# Side-chain substitutions in a minibinder against thioredoxin domain-containing protein 17

A protein surface that mixes hydrocarbon with charge makes competing demands on a binder. Covering nonpolar groups releases water favourably, but any polar group covered along with them needs a new partner. The site considered here, on thioredoxin domain-containing protein 17 from Eumetazoa, poses this problem: leucine, methionine and isoleucine lie close to charged side chains and exposed loop backbone.

Target sequence: MSEEVKVNGLSELLAKLDSLKEQNDVYILFTGSKDSSGNSWCSDCNDADPVIKKCLPNAPEGSVFICCIVGDRSVWKDPENEFRKHPQFKLTGIPTLIKWKTANRLGPDDCKKQDLVEMIFED

Starting minibinder sequence: NDTKFERELKRFIKEVNFQIYLHKEALERAEAEGSKKKKEEMLLEILESLEDVLEDFKKKIEELKEILKEELQ

In silico complex, binder last:
Amino acid sequence: MSEEVKVNGLSELLAKLDSLKEQNDVYILFTGSKDSSGNSWCSDCNDADPVIKKCLPNAPEGSVFICCIVGDRSVWKDPENEFRKHPQFKLTGIPTLIKWKTANRLGPDDCKKQDLVEMIFED
Amino acid sequence: NDTKFERELKRFIKEVNFQIYLHKEALERAEAEGSKKKKEEMLLEILESLEDVLEDFKKKIEELKEILKEELQ
């Protein structure tokens, strides 16, 4: 069972990660903002959501899953976007799913592939 | 009954295997790309990703060596 957390923007993400320094299994999904119906302006994010949701129960017990909202379309498309520039994330696309403190990173095409999403959650 | 070293080594080996899968998938996408310019961009991205992964792996191997040293004491 994973604890699920939602953060908006880089400052909230970094603060949350600082509080999780002692956690072993932390996953971060970088995704676009959603409207009141739960749909994102980011079609790749909408396509990946059901796959990620289906696989998330496979994550190790006690893990933390962070849903990090990178912003709306204009914020994300700005080449000066804070997530594109941050040296640890260097995002080039969304959705991006990472296992914190590892090289395990799934880009937009990979987040739609159940076998890869299952693998990133494996202990 | 696994030691801390054995558990961490197993986790590292799984990470290596996962990176192989990811980069195979990325290469297959690049090979299927019809635009020569786009394909070259995708291949370069794969190489840059591999450089980042190797730097991470080197760091993790050093950490594993320290764990092993502590357990042999």

All structures and outcomes described here are computational predictions rather than experimental findings. The 73-residue binder meets the target through two helices. Each mutant is made from, and compared with, the current lead, which is initially the starting design. Substitutions always refer to the binder, and target residues are identified as such.

## Lys60Ala

Lys60, on helix 2, hydrogen-bonds to the backbone of target Lys101. Cutting it back to alanine gives a mutant that ranks worse than the starting design. Its binding geometry is uncertain, but a methyl group cannot donate a hydrogen bond, so loss of the link to the loop is a plausible cause.

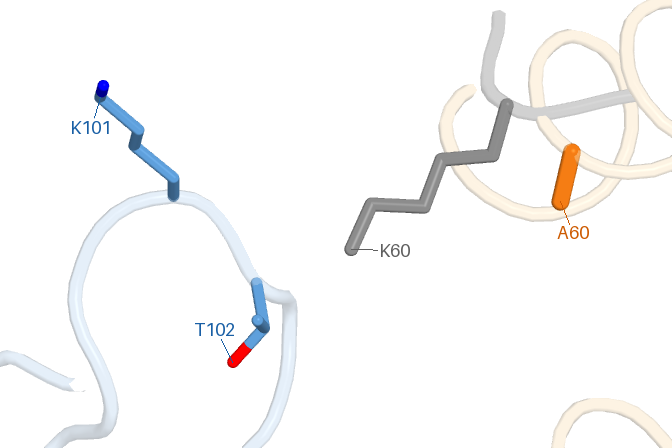
Lys60Ala beside target Lys101 and Thr102, with the old side chain in gray, the new one in orange and target residues in blue. In every panel, a dashed line is a polar contact in that particular model; the discussion ignores those that don't recur across predictions.

## Tyr21Ala and Glu25Asp

Both substitutions shorten side chains on helix 1, where Tyr21 rests against target Leu116 and Met119 and Glu25 forms a salt bridge with target Lys113. The pair underperforms in silico. Neither new residue can be placed reliably. Reduced nonpolar coverage or a shorter reach to the lysine could be responsible.

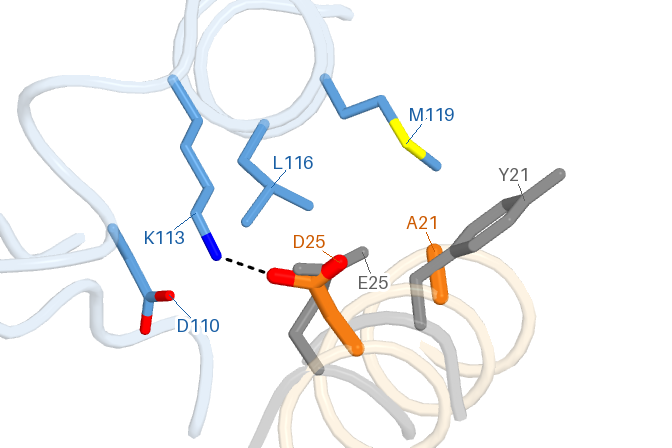
Tyr21Ala and Glu25Asp with target Asp110, Lys113, Leu116 and Met119.

## Lys60Tyr

Tyrosine now replaces Lys60, the hydrogen-bond donor to the backbone of target Lys101. This mutant is predicted to bind worse, and its contacts remain undefined. Although tyrosine can also donate a hydrogen bond, its rigid ring may not reach the loop as a flexible lysine does.

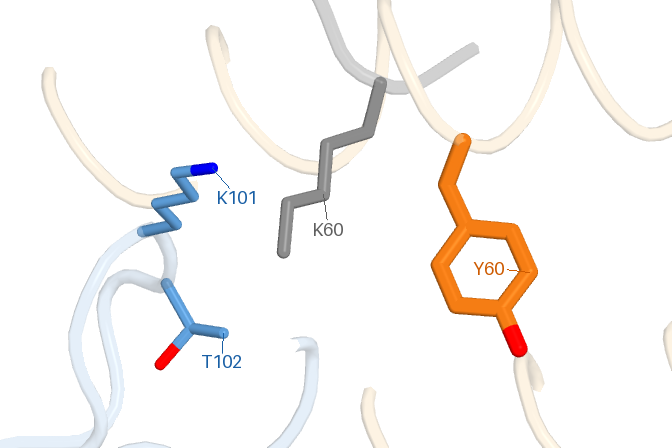
Lys60Tyr near target Lys101 and Thr102.

## Arg11Asn and Tyr21Arg

On helix 1, Arg11 lies near the like charge of target Lys99, while Tyr21 covers target Leu116 and Met119. With asparagine and arginine in their respective places, the design ranks worse. No dependable pose emerges. Any relief of repulsion at position 11 appears insufficient, although the loss cannot be assigned to either substitution alone.

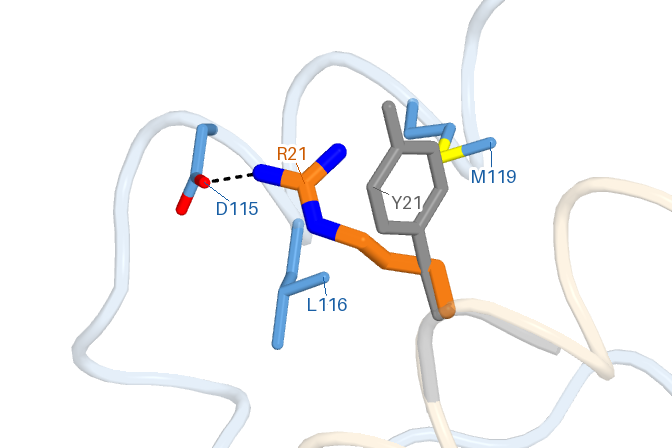
Tyr21Arg with target Asp115, Leu116 and Met119.

## Glu31Asn

Asparagine replaces Glu31, a helix 1 residue with no persistent target contact. The ranking is essentially unchanged, and the starting design remains the current lead. The mutant's pose is uncertain, but the result fits a position that contributes little to the interface.

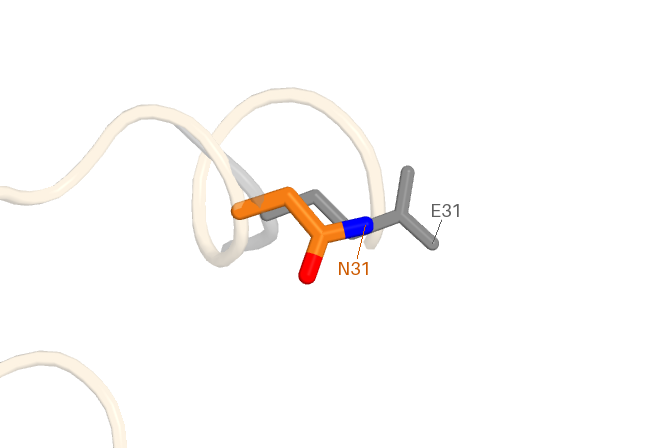
Glu31Asn, with no target residue near enough to be drawn.

## Leu22Val and Glu25Val

Valine is placed at two sites about a turn apart on helix 1. Leu22 lies against target Leu106 and Leu116, and Glu25 pairs with target Lys113. The mutant outperforms the starting design in silico and becomes the current lead.

Val22 only grazes target Leu106, Asp110 and Leu116, whereas Val25 sits against target Lys113 and Leu116. Nonpolar contact may be worth more here than a salt bridge that brings a carboxylate near the target's aspartates. The smaller residue at position 22 could also help the helix settle, and the two effects are not separated.

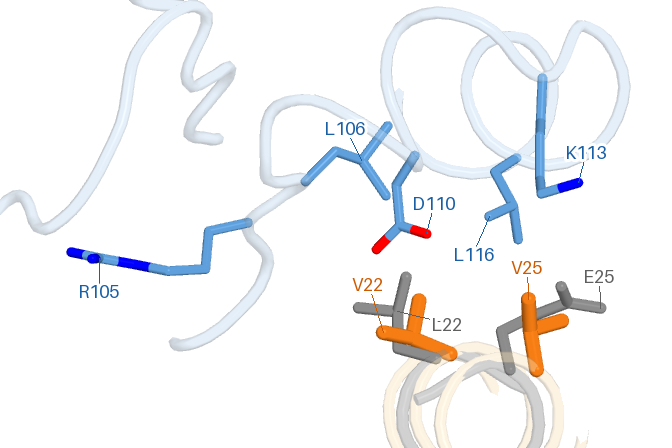
Leu22Val and Glu25Val among target Arg105, Leu106, Asp110, Lys113 and Leu116.

## Phe18Tyr

Phe18, on helix 1, nestles among target Asn104, Leu106, Met119 and Ile120. Tyrosine adds a hydroxyl to its ring. Predicted binding is far worse, and the mutant cannot be positioned with confidence. The hydroxyl probably either crowds this largely nonpolar patch or sheds its water without finding a partner.

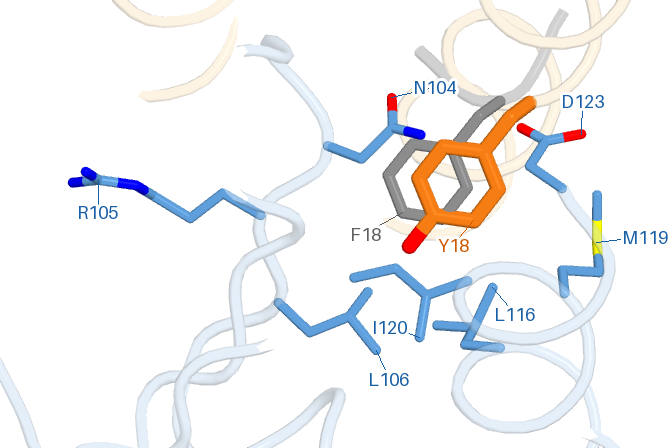
Phe18Tyr amid target residues including Asn104, Leu106, Met119 and Ile120.

## Arg11Lys and Phe57Val

Arg11, which in the current lead only brushes target Asn24, becomes lysine. Phe57, on helix 2 and without a lasting target contact, becomes valine. Together they rank far worse. The new pose is unresolved, and the earlier contacts do not explain the loss. One possibility is that the large ring at position 57 supports the binder's own fold.

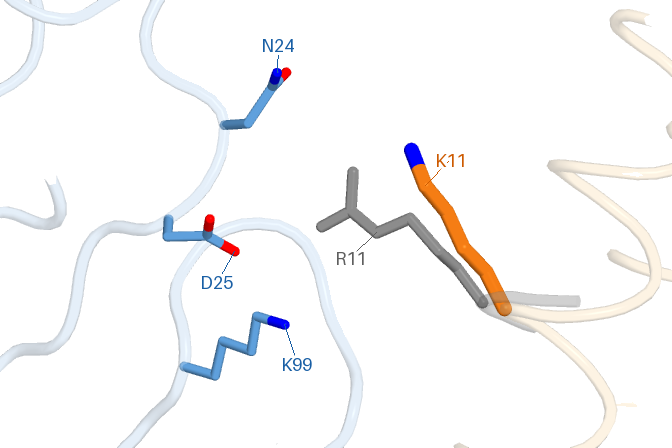
Arg11Lys with target Asn24, Asp25 and Lys99.

## Tyr21Lys

In the current lead, Tyr21 hydrogen-bonds to target Asp115 as well as lying on target Leu116 and Met119. The lysine mutant is predicted to bind better and is carried forward.

Lys21 forms a salt bridge with target Asp115 and keeps both nonpolar partners. Lysine probably suits this boundary because its methylene chain can cover hydrocarbon while its charged tip reaches the carboxylate. Arginine offers similar chemistry, but it appears only alongside Arg11Asn, so that earlier loss may reflect either its shape or the accompanying substitution.

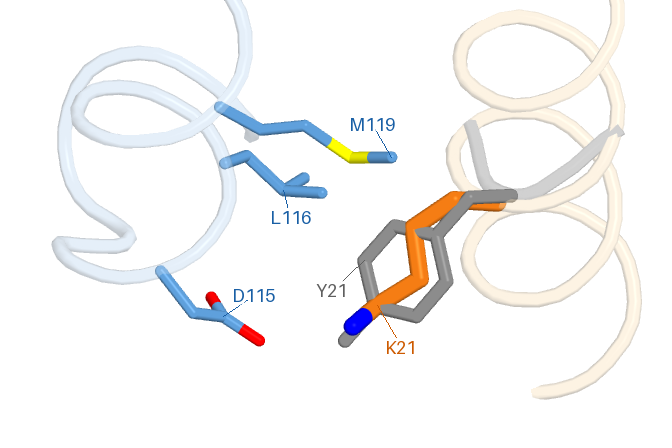
Tyr21Lys beside target Asp115, Leu116 and Met119.

## Arg29Val

Further along helix 1, Arg29 contacts target Asp109 and forms a salt bridge with target Asp110, while lying near the positive charge of target Lys113. With valine in its place, the design underperforms in silico by a wide margin. No reliable contacts can be assigned. Pairing with the acidic patch seems to outweigh repulsion from the lysine, and a short, neutral side chain cannot supply it.

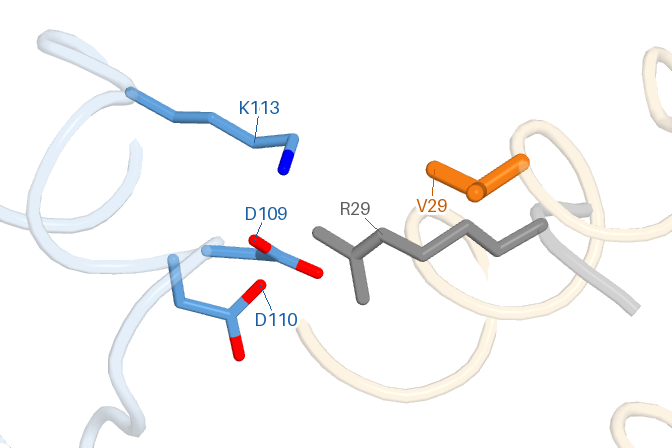
Arg29Val with target Asp109, Asp110 and Lys113.

## Phe18His and Lys60Ile

Histidine replaces Phe18 against target Asn104, Leu106, Met119 and Ile120, and isoleucine replaces Lys60, now only in glancing contact with target Lys101. The mutant ranks far worse and lacks a well-defined binding mode. A polar imidazole is likely a poor match for the nonpolar patch, but earlier substitutions at position 60 are also costly, so both may contribute.

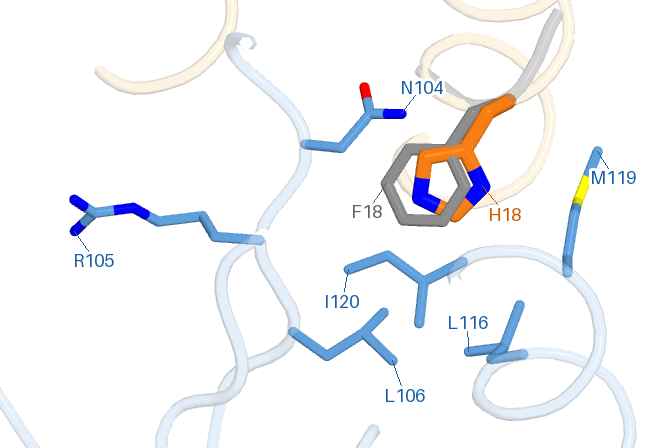
Phe18His, superimposed on the earlier design's pose, with target residues including Asn104, Leu106, Met119 and Ile120.

## Phe18Gln

Here Phe18 alone is changed, placing glutamine where the ring meets target Asn104, Leu106, Met119 and Ile120. The design is predicted to bind far worse. Its geometry is uncertain, but the result agrees with the tyrosine and histidine mutants in suggesting that this patch prefers a broad, wholly nonpolar ring.

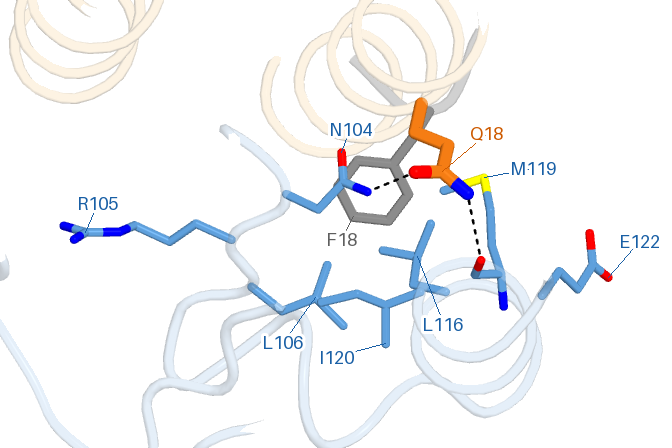
Phe18Gln surrounded by target residues including Asn104, Leu106, Met119 and Ile120.

## Val25Gln

Val25, which lies against target Lys113 and Leu116, is exchanged for glutamine. The mutant ranks about level with the current lead and is not retained. Gln25 hydrogen-bonds to target Lys113, and a salt bridge appears between binder Asp52 and target Lys90. These polar gains may roughly offset the lost packing.

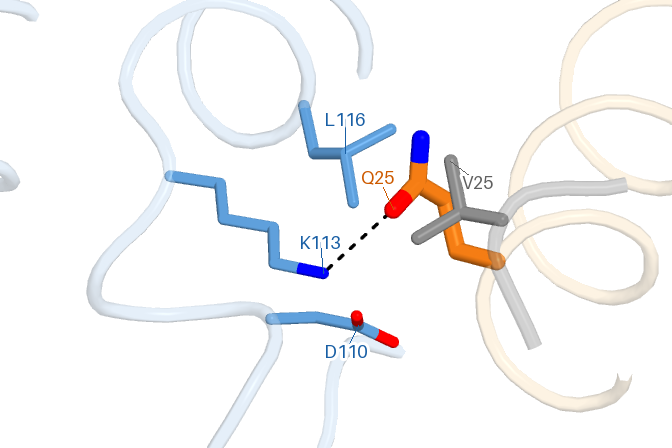
Val25Gln near target Asp110, Lys113 and Leu116.

## Arg29Pro

Proline takes the place of Arg29, the partner of target Asp109 and Asp110. The result ranks worse. Pro29 makes no sustained contact with the target, again pointing to loss of the charge pairing. Proline can also distort a helix, and the contacts do not explain why it costs less than valine.

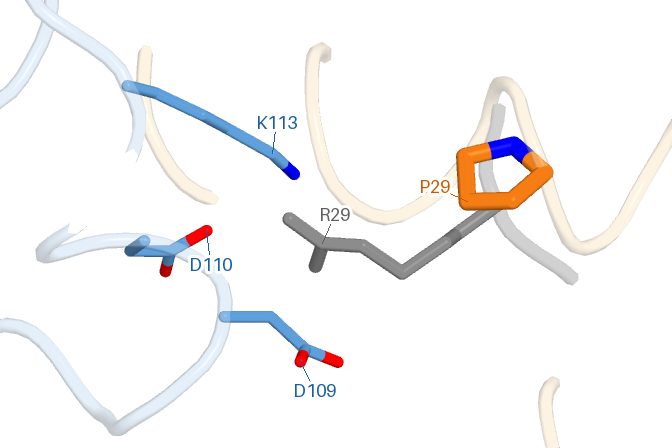
Arg29Pro with target Asp109, Asp110 and Lys113.

## Lys14Leu

Lys14, on helix 1, leans against target Asp123. Substituting leucine leaves predicted binding about the same, so the current lead stands. Leu14 touches the same aspartate, which suggests that this contact does not depend on a positive charge.

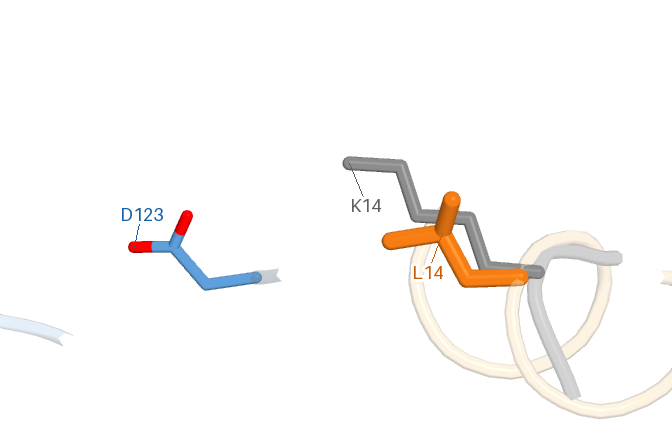
Lys14Leu beside target Asp123.

## Gln19Asn

Gln19, on helix 1, hydrogen-bonds to target Asn104 and to the backbone of target Ala103. Asparagine retains the amide on a chain one methylene shorter. This mutant ranks far better and becomes the current lead.

Asn19 keeps the bond to target Asn104 but gives up the backbone bond. On helix 2, binder Val53 now meets target Ala103, and binder Asp52 forms a salt bridge with target Lys90. The shorter amide may let that helix sit more snugly against the loop. The same salt bridge accompanies Val25Gln without a net gain, so it is unlikely to be the whole explanation.

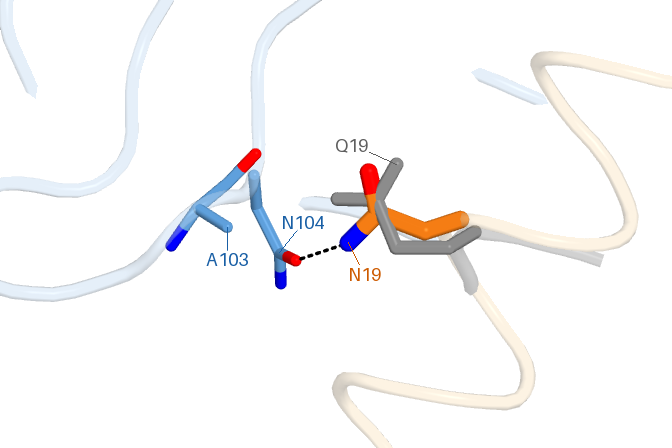
Gln19Asn with target Ala103 and Asn104.

## Asn19Ile and Val25Glu

Isoleucine replaces Asn19, which hydrogen-bonds to target Asn104, and glutamate returns in place of Val25, which contacts target Lys113 and Leu116. In silico, the combination underperforms severely.

Ile19 touches target Ala103 but cannot keep the hydrogen bond, and binder Asp56 loses its contact with that alanine. Glu25 pairs with target Lys113 and still meets target Leu116, yet lies near target Asp110 and Asp115. Both a disturbed fit at the loop and repulsion among carboxylates are plausible causes.

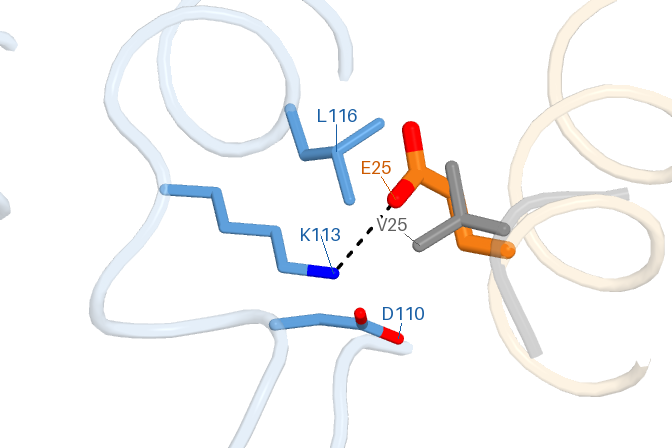
Val25Glu with target Asp110, Lys113 and Leu116.

## Arg11Met and Asp56Thr

Arg11, now making only marginal contact with target Asp123, becomes methionine, while Asp56, on helix 2 against target Ala103, becomes threonine. The ranking hardly moves, and neither substitution is kept. Met11 has no consistent target partner, and Thr56 preserves the alanine contact. Unless opposing effects cancel, neither original charge appears important.

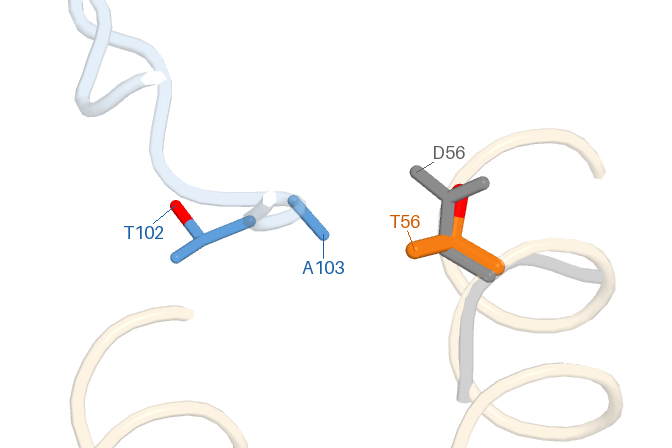
Asp56Thr beside target Thr102 and Ala103.

## Asn17Tyr and Phe18Met

On helix 1, tyrosine replaces Asn17, which just reaches target Met119, and methionine replaces Phe18 among target Asn104, Leu106, Met119 and Ile120. This mutant is predicted to bind far worse.

Tyr17 rests on target Met119, and Met18 keeps all of the ring's partners. Binder Glu15 and Asn19 gain hydrogen bonds from their backbones to target Asn104, and Asn19 also bonds to the backbone of target Ala103. Meanwhile, binder Asp52 and Asp56 lose their respective contacts with target Lys90 and Ala103. The binder may have shifted at the expense of helix 2, or flexible methionine may fill the patch less well than a ring, but neither substitution is tested alone.

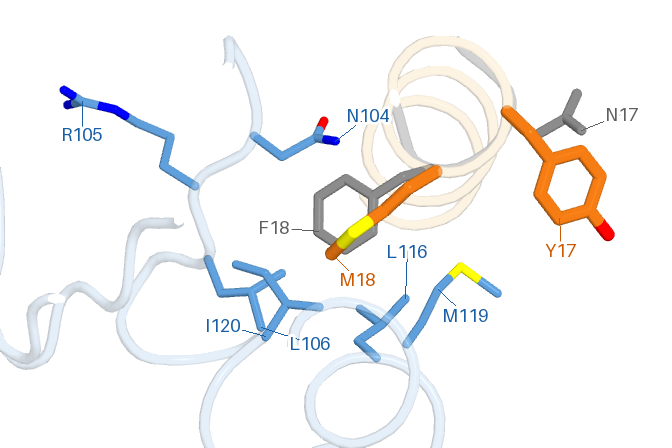
Asn17Tyr and Phe18Met with target residues including Asn104, Leu106, Met119 and Ile120.

## The design carrying Gln19Asn, Tyr21Lys, Leu22Val and Glu25Val

The best design of the series combines these four helix 1 substitutions. It ranks far better than the starting design, and its interface is predicted with confidence.

Final sequence: NDTKFERELKRFIKEVNFNIKVHKVALERAEAEGSKKKKEEMLLEILESLEDVLEDFKKKIEELKEILKEELQ

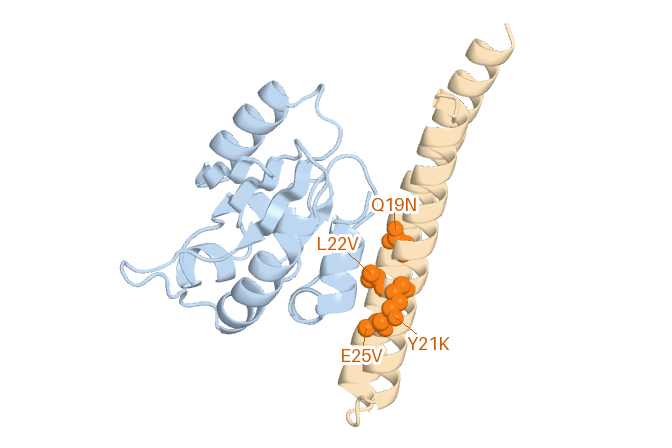
The whole final complex, with the target in pale blue, the binder in pale orange and side chains that differ from the start as orange spheres.

## What the predictions favour

At the centre of the interface, the predictions favour phenylalanine at binder position 18, set against target Asn104, Leu106, Met119 and Ile120. Beside it, lysine at position 21 covers target Leu116 and Met119 while pairing with target Asp115. Position 25 suits a neutral residue, either valine or glutamine, and valine at position 22 is supported only as part of a paired substitution. Arginine at position 29 complements target Asp109 and Asp110.

Along the target loop, the preference is for a short amide at binder position 19, hydrogen-bonded to target Asn104, with binder Glu15 meeting target Thr102 and Ala103 nearby. Helix 2 completes the modelled interface: Val53 and Asp56 rest on target Ala103, Asp52 pairs with target Lys90, and Lys60 reaches the backbone of target Lys101. Binder positions 14, 31 and 56 appear to tolerate the substitutions tried.

The predictions argue against replacing binder Phe18, especially with a polar side chain, and against removing the long, basic side chains of Arg29 and Lys60. More tentatively, because the evidence comes from paired substitutions, they disfavour an acid at position 25, a branched hydrophobic residue at position 19 and a smaller side chain at position 57.